Engineer: The target is large ribosomal subunit protein uL11 from Actinomycetota: MAKKEIKAVVKIQIPAGKATPAPPVGTALGPHGIQIMDFVKQYNAATESQSGTVVPVEITIFEDRSFSFILKTPPTPVLLRQKAGLEKAAKNPGKEVAGSVTEKDVEEVAKIKMPDLNANDLEAAKQQVRGTARSMGLTVVG

The starting design is a minibinder of 80 residues: DLVELYFATAILMINTYIAYLKMRREIIEKIKDKGISKKERKRHIKELIELDREHRDNMLAMEMELEKQKIEIIEELLNQ

The predicted pose of the binder on its target:
Amino acid sequence: MAKKEIKAVVKIQIPAGKATPAPPVGTALGPHGIQIMDFVKQYNAATESQSGTVVPVEITIFEDRSFSFILKTPPTPVLLRQKAGLEKAAKNPGKEVAGSVTEKDVEEVAKIKMPDLNANDLEAAKQQVRGTARSMGLTVVG
Amino acid sequence: DLVELYFATAILMINTYIAYLKMRREIIEKIKDKGISKKERKRHIKELIELDREHRDNMLAMEMELEKQKIEIIEELLNQ
């Protein structure tokens, strides 16, 4: 017997501490009729310590228009961009990223991502991270 | 940049309003259902009032955020 029925699950990525009622947050949540500012305040408080990252969030919306959310780890490309030191990627918007990351960087990203990846061992996770790095145009050195 | 902000906000508000009207219609159909009790009908009327109020609050929040972002863009231009 369900106590609350789920109406929708919304998955979005929001910069830590920077949720607002503007797109994409308002666009994702407005159609469901929840109090958007309540989510914004709770999300920004929950992610205050993670400033500088993009945090994936899974928002569960219930039939009574209440919500809950789970914070997930940042996307692998975001983590790799940080490790490669490409904080000024805005100089090359929409372009393939050129740069390098180390095997230690790959391992650190893999450890961060293991809870979100369907991989049960570190080497499998590292292979997925290496694949993403190569897709972005990053060289793994090491 | 201001033009893109206005268009993105306008699209957001239109889509939110369309979704609100759809939810509002669904509640009104429940209110009109002759197969429900008077108690259930009153509950749905209260739900409708709450939906309208929540929609208004959401639209105001979106307008306030638009104003804040306009100010930020103008301040950035003045500091160049």

How does it sit on the target?

Analyst: The prediction cannot place it with any confidence. Every structure and effect we discuss comes from computer modelling of the interface, with nothing measured.

Engineer: What does E to I at position 54, in the binder's second helix, do?

Analyst: It is expected to help greatly, and this candidate becomes the incumbent. The binder now takes a defined position, with I54 against the target's I34 and Q35. Glutamate probably suits this spot poorly because covering a charge beside a nonpolar residue is costly, a cost isoleucine avoids.

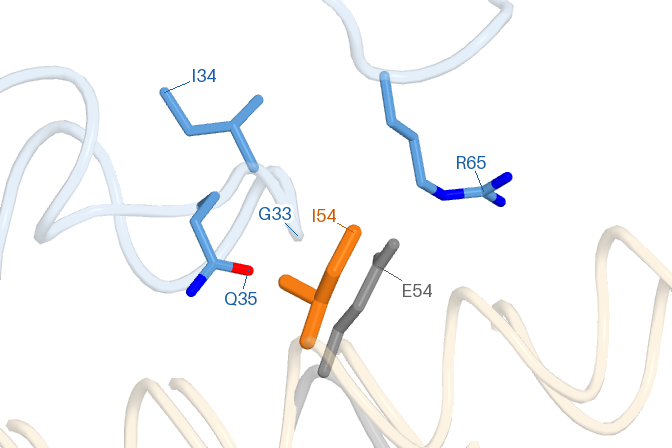
E to I at position 54, with the old side chain gray, the new one orange, and target residues G33, I34, Q35 and R65 blue. These views use one predicted model apiece and draw its polar contacts as dashes; the description keeps to bonds found in a majority of the models.

Engineer: How about L to A at position 12, in the first helix?

Analyst: That comes out level in silico, so L12 stays. Leucine rests on target P23 and G26, whereas alanine meets T27. Elsewhere, binder A8 and M62 settle against target P23 and P21 respectively, while binder M23 leaves target G33. The gains and losses may cancel.

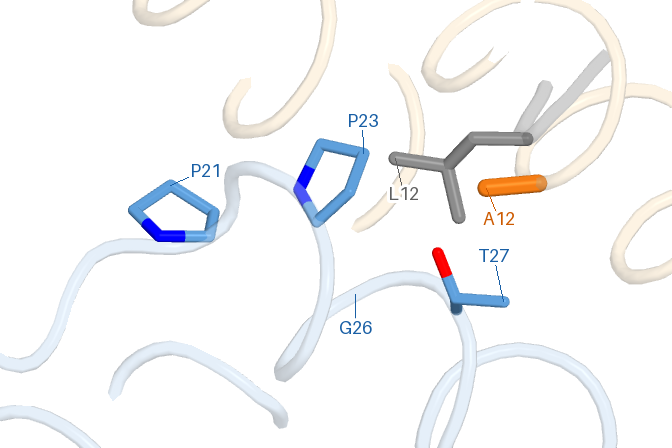
L to A at position 12, near target P21, P23, G26 and T27.

Engineer: And N to D at position 58, in the second helix?

Analyst: It underperforms badly in silico and is dropped. N58 hydrogen-bonds to the backbone of target I34 and I36 and also packs against I36. With aspartate, the binder has no reliable placement. The shapes are similar, but aspartate lacks the amide's hydrogen-bond donor and adds a charge, which likely spoils the match to that backbone.

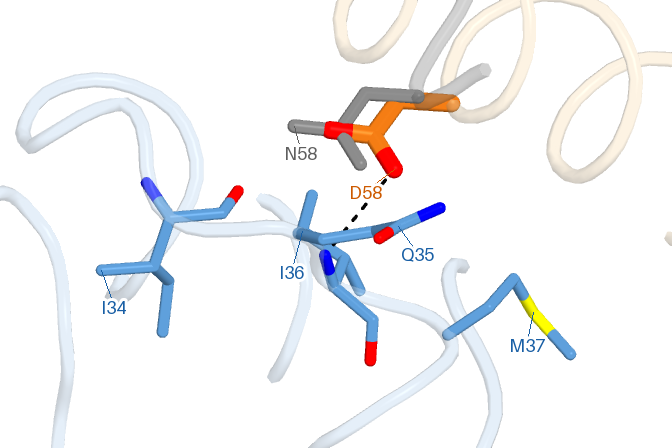
N to D at position 58, beside target I34, Q35, I36 and M37.

Engineer: What happens with A to Y at position 61, a turn further along?

Analyst: The mutation is expected to hurt, so alanine remains. Both side chains touch target P21 and M37, and binder L12 picks up target T27. The ring reaches no new partner, and its bulk may be awkward where a methyl group already spans the gap.

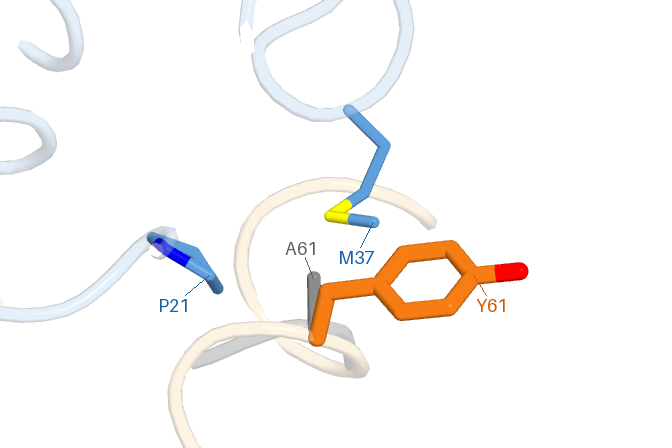
A to Y at position 61, with target P21 and M37.

Engineer: Next door, what about M to F at position 62?

Analyst: This candidate outperforms the incumbent in silico and replaces it. Methionine only grazes target P21, G30 and I36, while phenylalanine packs against P21 and I36. A broad, rigid ring plausibly covers this nonpolar patch better than a flexible chain does.

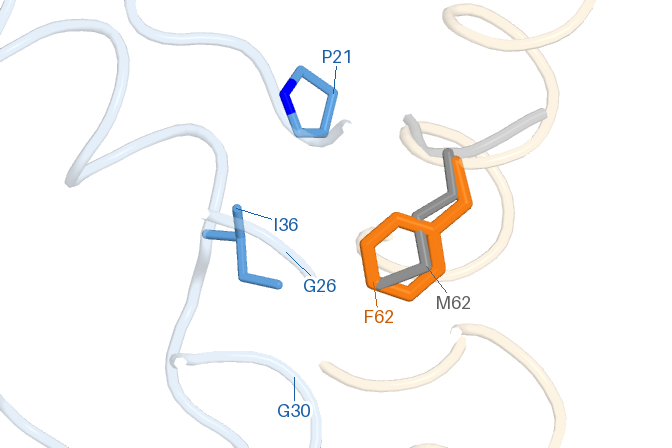
M to F at position 62, among target P21, G26, G30 and I36.

Engineer: With I54 and F62 in place, how does R to H at position 53 fare?

Analyst: No real change is predicted, and R53 is kept. This second-helix arginine just brushes target Q35. Histidine makes no lasting contact, though binder D57 now leans on Q35. The position seems too peripheral to matter much.

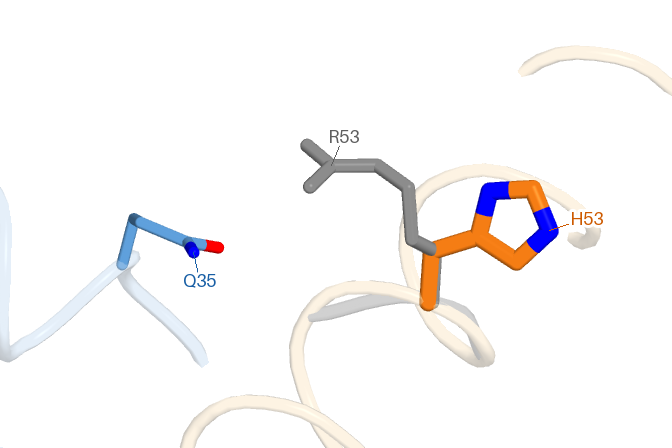
R to H at position 53, near target Q35.

Engineer: What of A to L at position 61?

Analyst: Leucine underperforms in silico and is not adopted. It meets target P21 and M37, just as alanine does, so the contacts alone don't explain the drop. With both an aromatic and an aliphatic replacement faring worse, limited room is a reasonable inference.

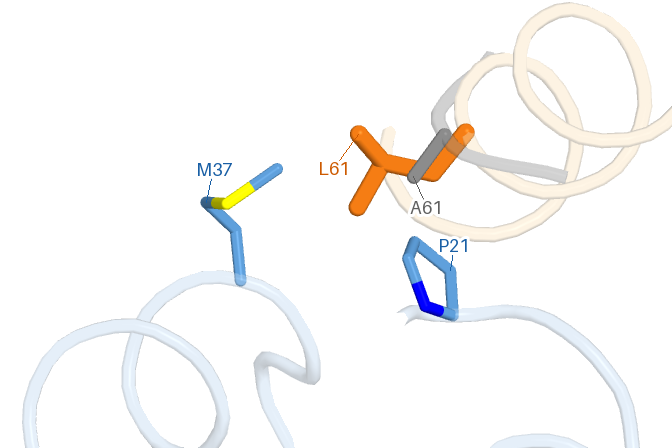
A to L at position 61, beside target P21 and M37.

Engineer: How does N to F at position 58 compare?

Analyst: It is expected to hurt severely, so the incumbent stands. The model no longer finds a dependable arrangement for the complex. A phenyl ring cannot supply asparagine's hydrogen bonds to the backbone of target I34 and I36, and it may crowd that stretch too.

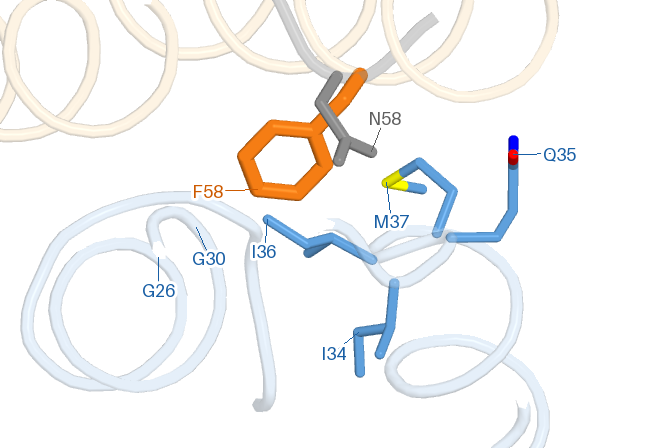
N to F at position 58, overlaid on the earlier design's pose, with target G26, G30, I34, Q35, I36 and M37.

Engineer: In the first helix, what does A to M at position 8 do?

Analyst: The candidate ties with the incumbent in silico, and A8 stays. Alanine lightly touches target P23, and methionine holds no consistent contact. The longer chain apparently finds nothing to settle on.

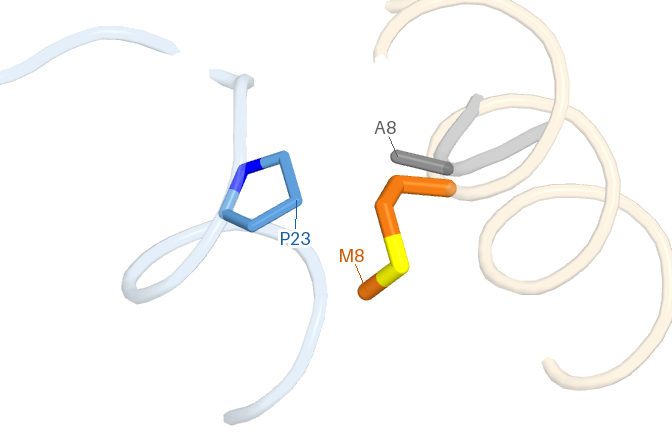
A to M at position 8, near target P23.

Engineer: And N to M at position 58?

Analyst: That underperforms by a wide margin in silico and is discarded. The binder's placement becomes uncertain again. Methionine is flexible, but it has no amide to pair with the backbone of target I34 and I36. This suggests that the site needs asparagine's polar bonds and that nonpolar packing cannot stand in for them.

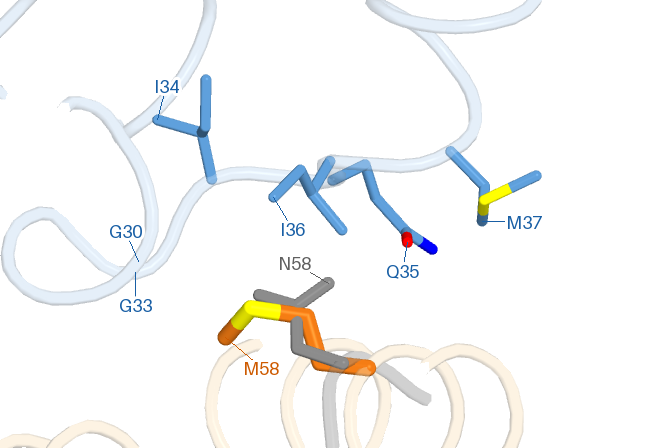
N to M at position 58, among target G30, G33, I34, Q35, I36 and M37.

Engineer: What does L to A at position 12 do on the present incumbent?

Analyst: Here it is expected to help, and A12 joins I54 and F62 in a new incumbent. As before, the residue trades target P23 and G26 for T27. This time binder T9 gains target A22 and binder F62 gains target G26, while binder A61 loses target P21.

The only difference from the earlier, neutral candidate is phenylalanine at 62. Trimming the leucine may let that ring reach G26, so a mutation's value can depend on its neighbours.

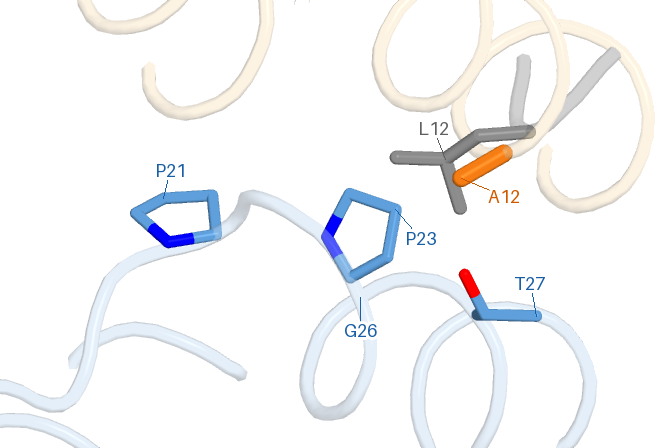
L to A at position 12, with target P21, P23, G26 and T27.

Engineer: From there, how about A to F at position 8?

Analyst: The predicted effect is neutral, so alanine is retained. In this incumbent A8 sits against target P23, which phenylalanine only skims. As with methionine, extra size seems to buy nothing here.

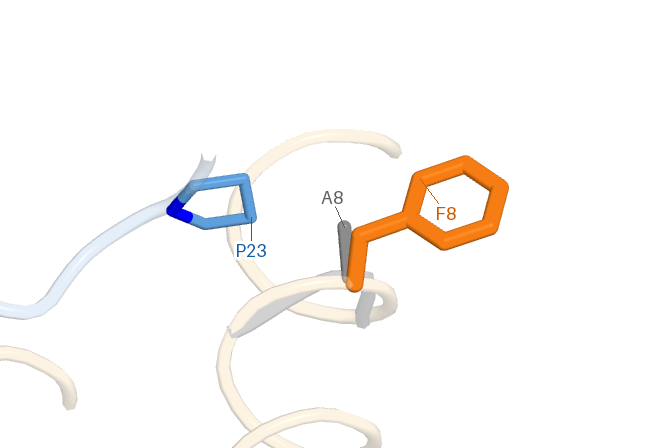
A to F at position 8, beside target P23.

Engineer: What comes of D to F at position 57, in the second helix?

Analyst: It performs about the same in silico, and D57 remains. Aspartate both hydrogen-bonds to target Q35 and packs against it, while phenylalanine keeps only the packing. Either that bond contributes little or the ring's larger surface makes up for it.

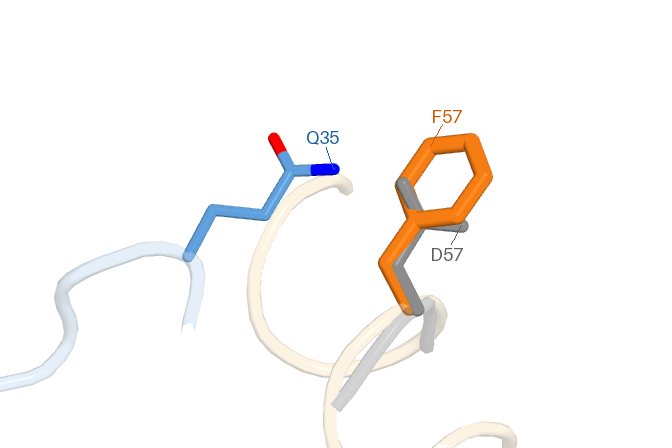
D to F at position 57, next to target Q35.

Engineer: And A to G at position 19, in the first helix?

Analyst: It is expected neither to help nor to hurt, and it is not carried forward. Alanine's methyl group lies on target P31, and glycine hardly reaches it. That small contact appears dispensable.

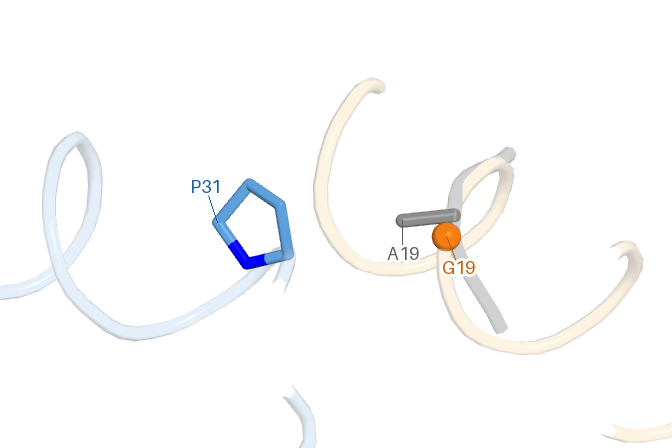
A to G at position 19, near target P31.

Engineer: How does F to S at position 62 turn out?

Analyst: Serine underperforms in silico, so F62 stays. The ring spans target P21, G26 and I36, whereas serine manages only a glancing touch on P21. A small polar group presumably leaves the patch uncovered, which fits phenylalanine's earlier advantage over a loosely placed methionine.

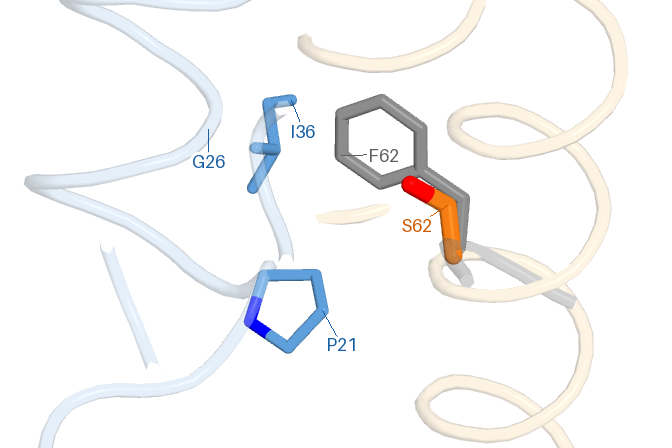
F to S at position 62, with target P21, G26 and I36.

Engineer: Further along that helix, what about E to V at position 65?

Analyst: The prediction is essentially unchanged, and the incumbent keeps E65. Glutamate lies against target P21 and A22, and valine against P21 alone. Neither the charge nor the contact with A22 looks necessary.

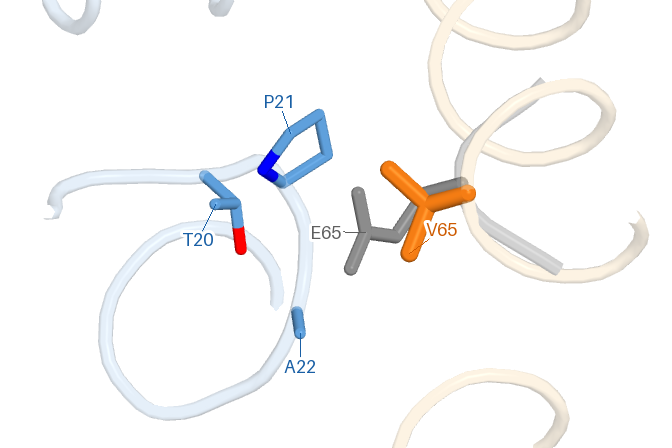
E to V at position 65, beside target T20, P21 and A22.

Engineer: What does I to T at position 54 do?

Analyst: It roughly matches the incumbent in silico, so I54 is kept. Threonine preserves the packing on target I34 and Q35 and adds a hydrogen bond to Q35. The position evidently need not be strongly hydrophobic. Isoleucine and threonine are both uncharged and branched close to the backbone, and either feature could explain their advantage over glutamate.

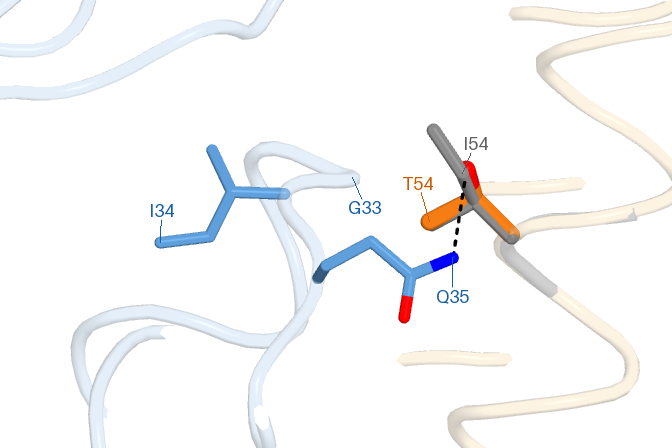
I to T at position 54, near target G33, I34 and Q35.

Engineer: Which candidate ranks best overall?

Analyst: The one combining E to I at position 54, M to F at position 62 and L to A at position 12. It far outperforms the start in silico, and its interface is predicted with confidence.

Its sequence is: DLVELYFATAIAMINTYIAYLKMRREIIEKIKDKGISKKERKRHIKELIELDRIHRDNMLAFEMELEKQKIEIIEELLNQ

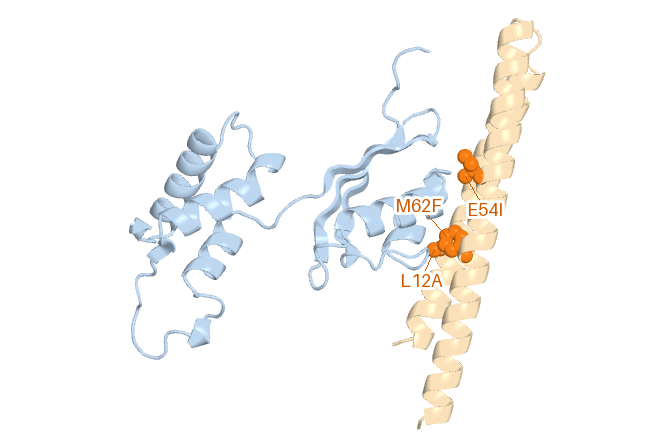
The whole final complex, with the target pale blue, the binder pale orange, and the changed side chains A12, I54 and F62 as orange spheres.

Engineer: So what does this target want from a binder?

Analyst: The predictions favor a second helix laid along the target's stretch from I34 to M37, with three binder positions doing most of the work. Position 58 needs asparagine, whose amide hydrogen-bonds to the target backbone. Position 54 suits an uncharged, branched residue, isoleucine or threonine, against target I34 and Q35. Position 62 does best with phenylalanine across target P21, G26 and I36.

Around these, small side chains are favored: alanine at 61 beside target M37 and, once F62 is present, alanine at 12 against target T27. The modelled interface also has binder T9, T16 and M23 on target A22, G30 and H32 respectively, while target R65 receives a salt bridge from binder E47 and packing from binder L51. No candidate varies those binder residues, so their importance is unknown. Binder positions 8, 19, 53, 57 and 65 tolerate the substitutions tried, without gain.

What the predictions argue against is glutamate at 54, a bulky side chain at 61, a small polar one at 62 and, above all, exchanging the amide at 58 for an acidic or nonpolar group.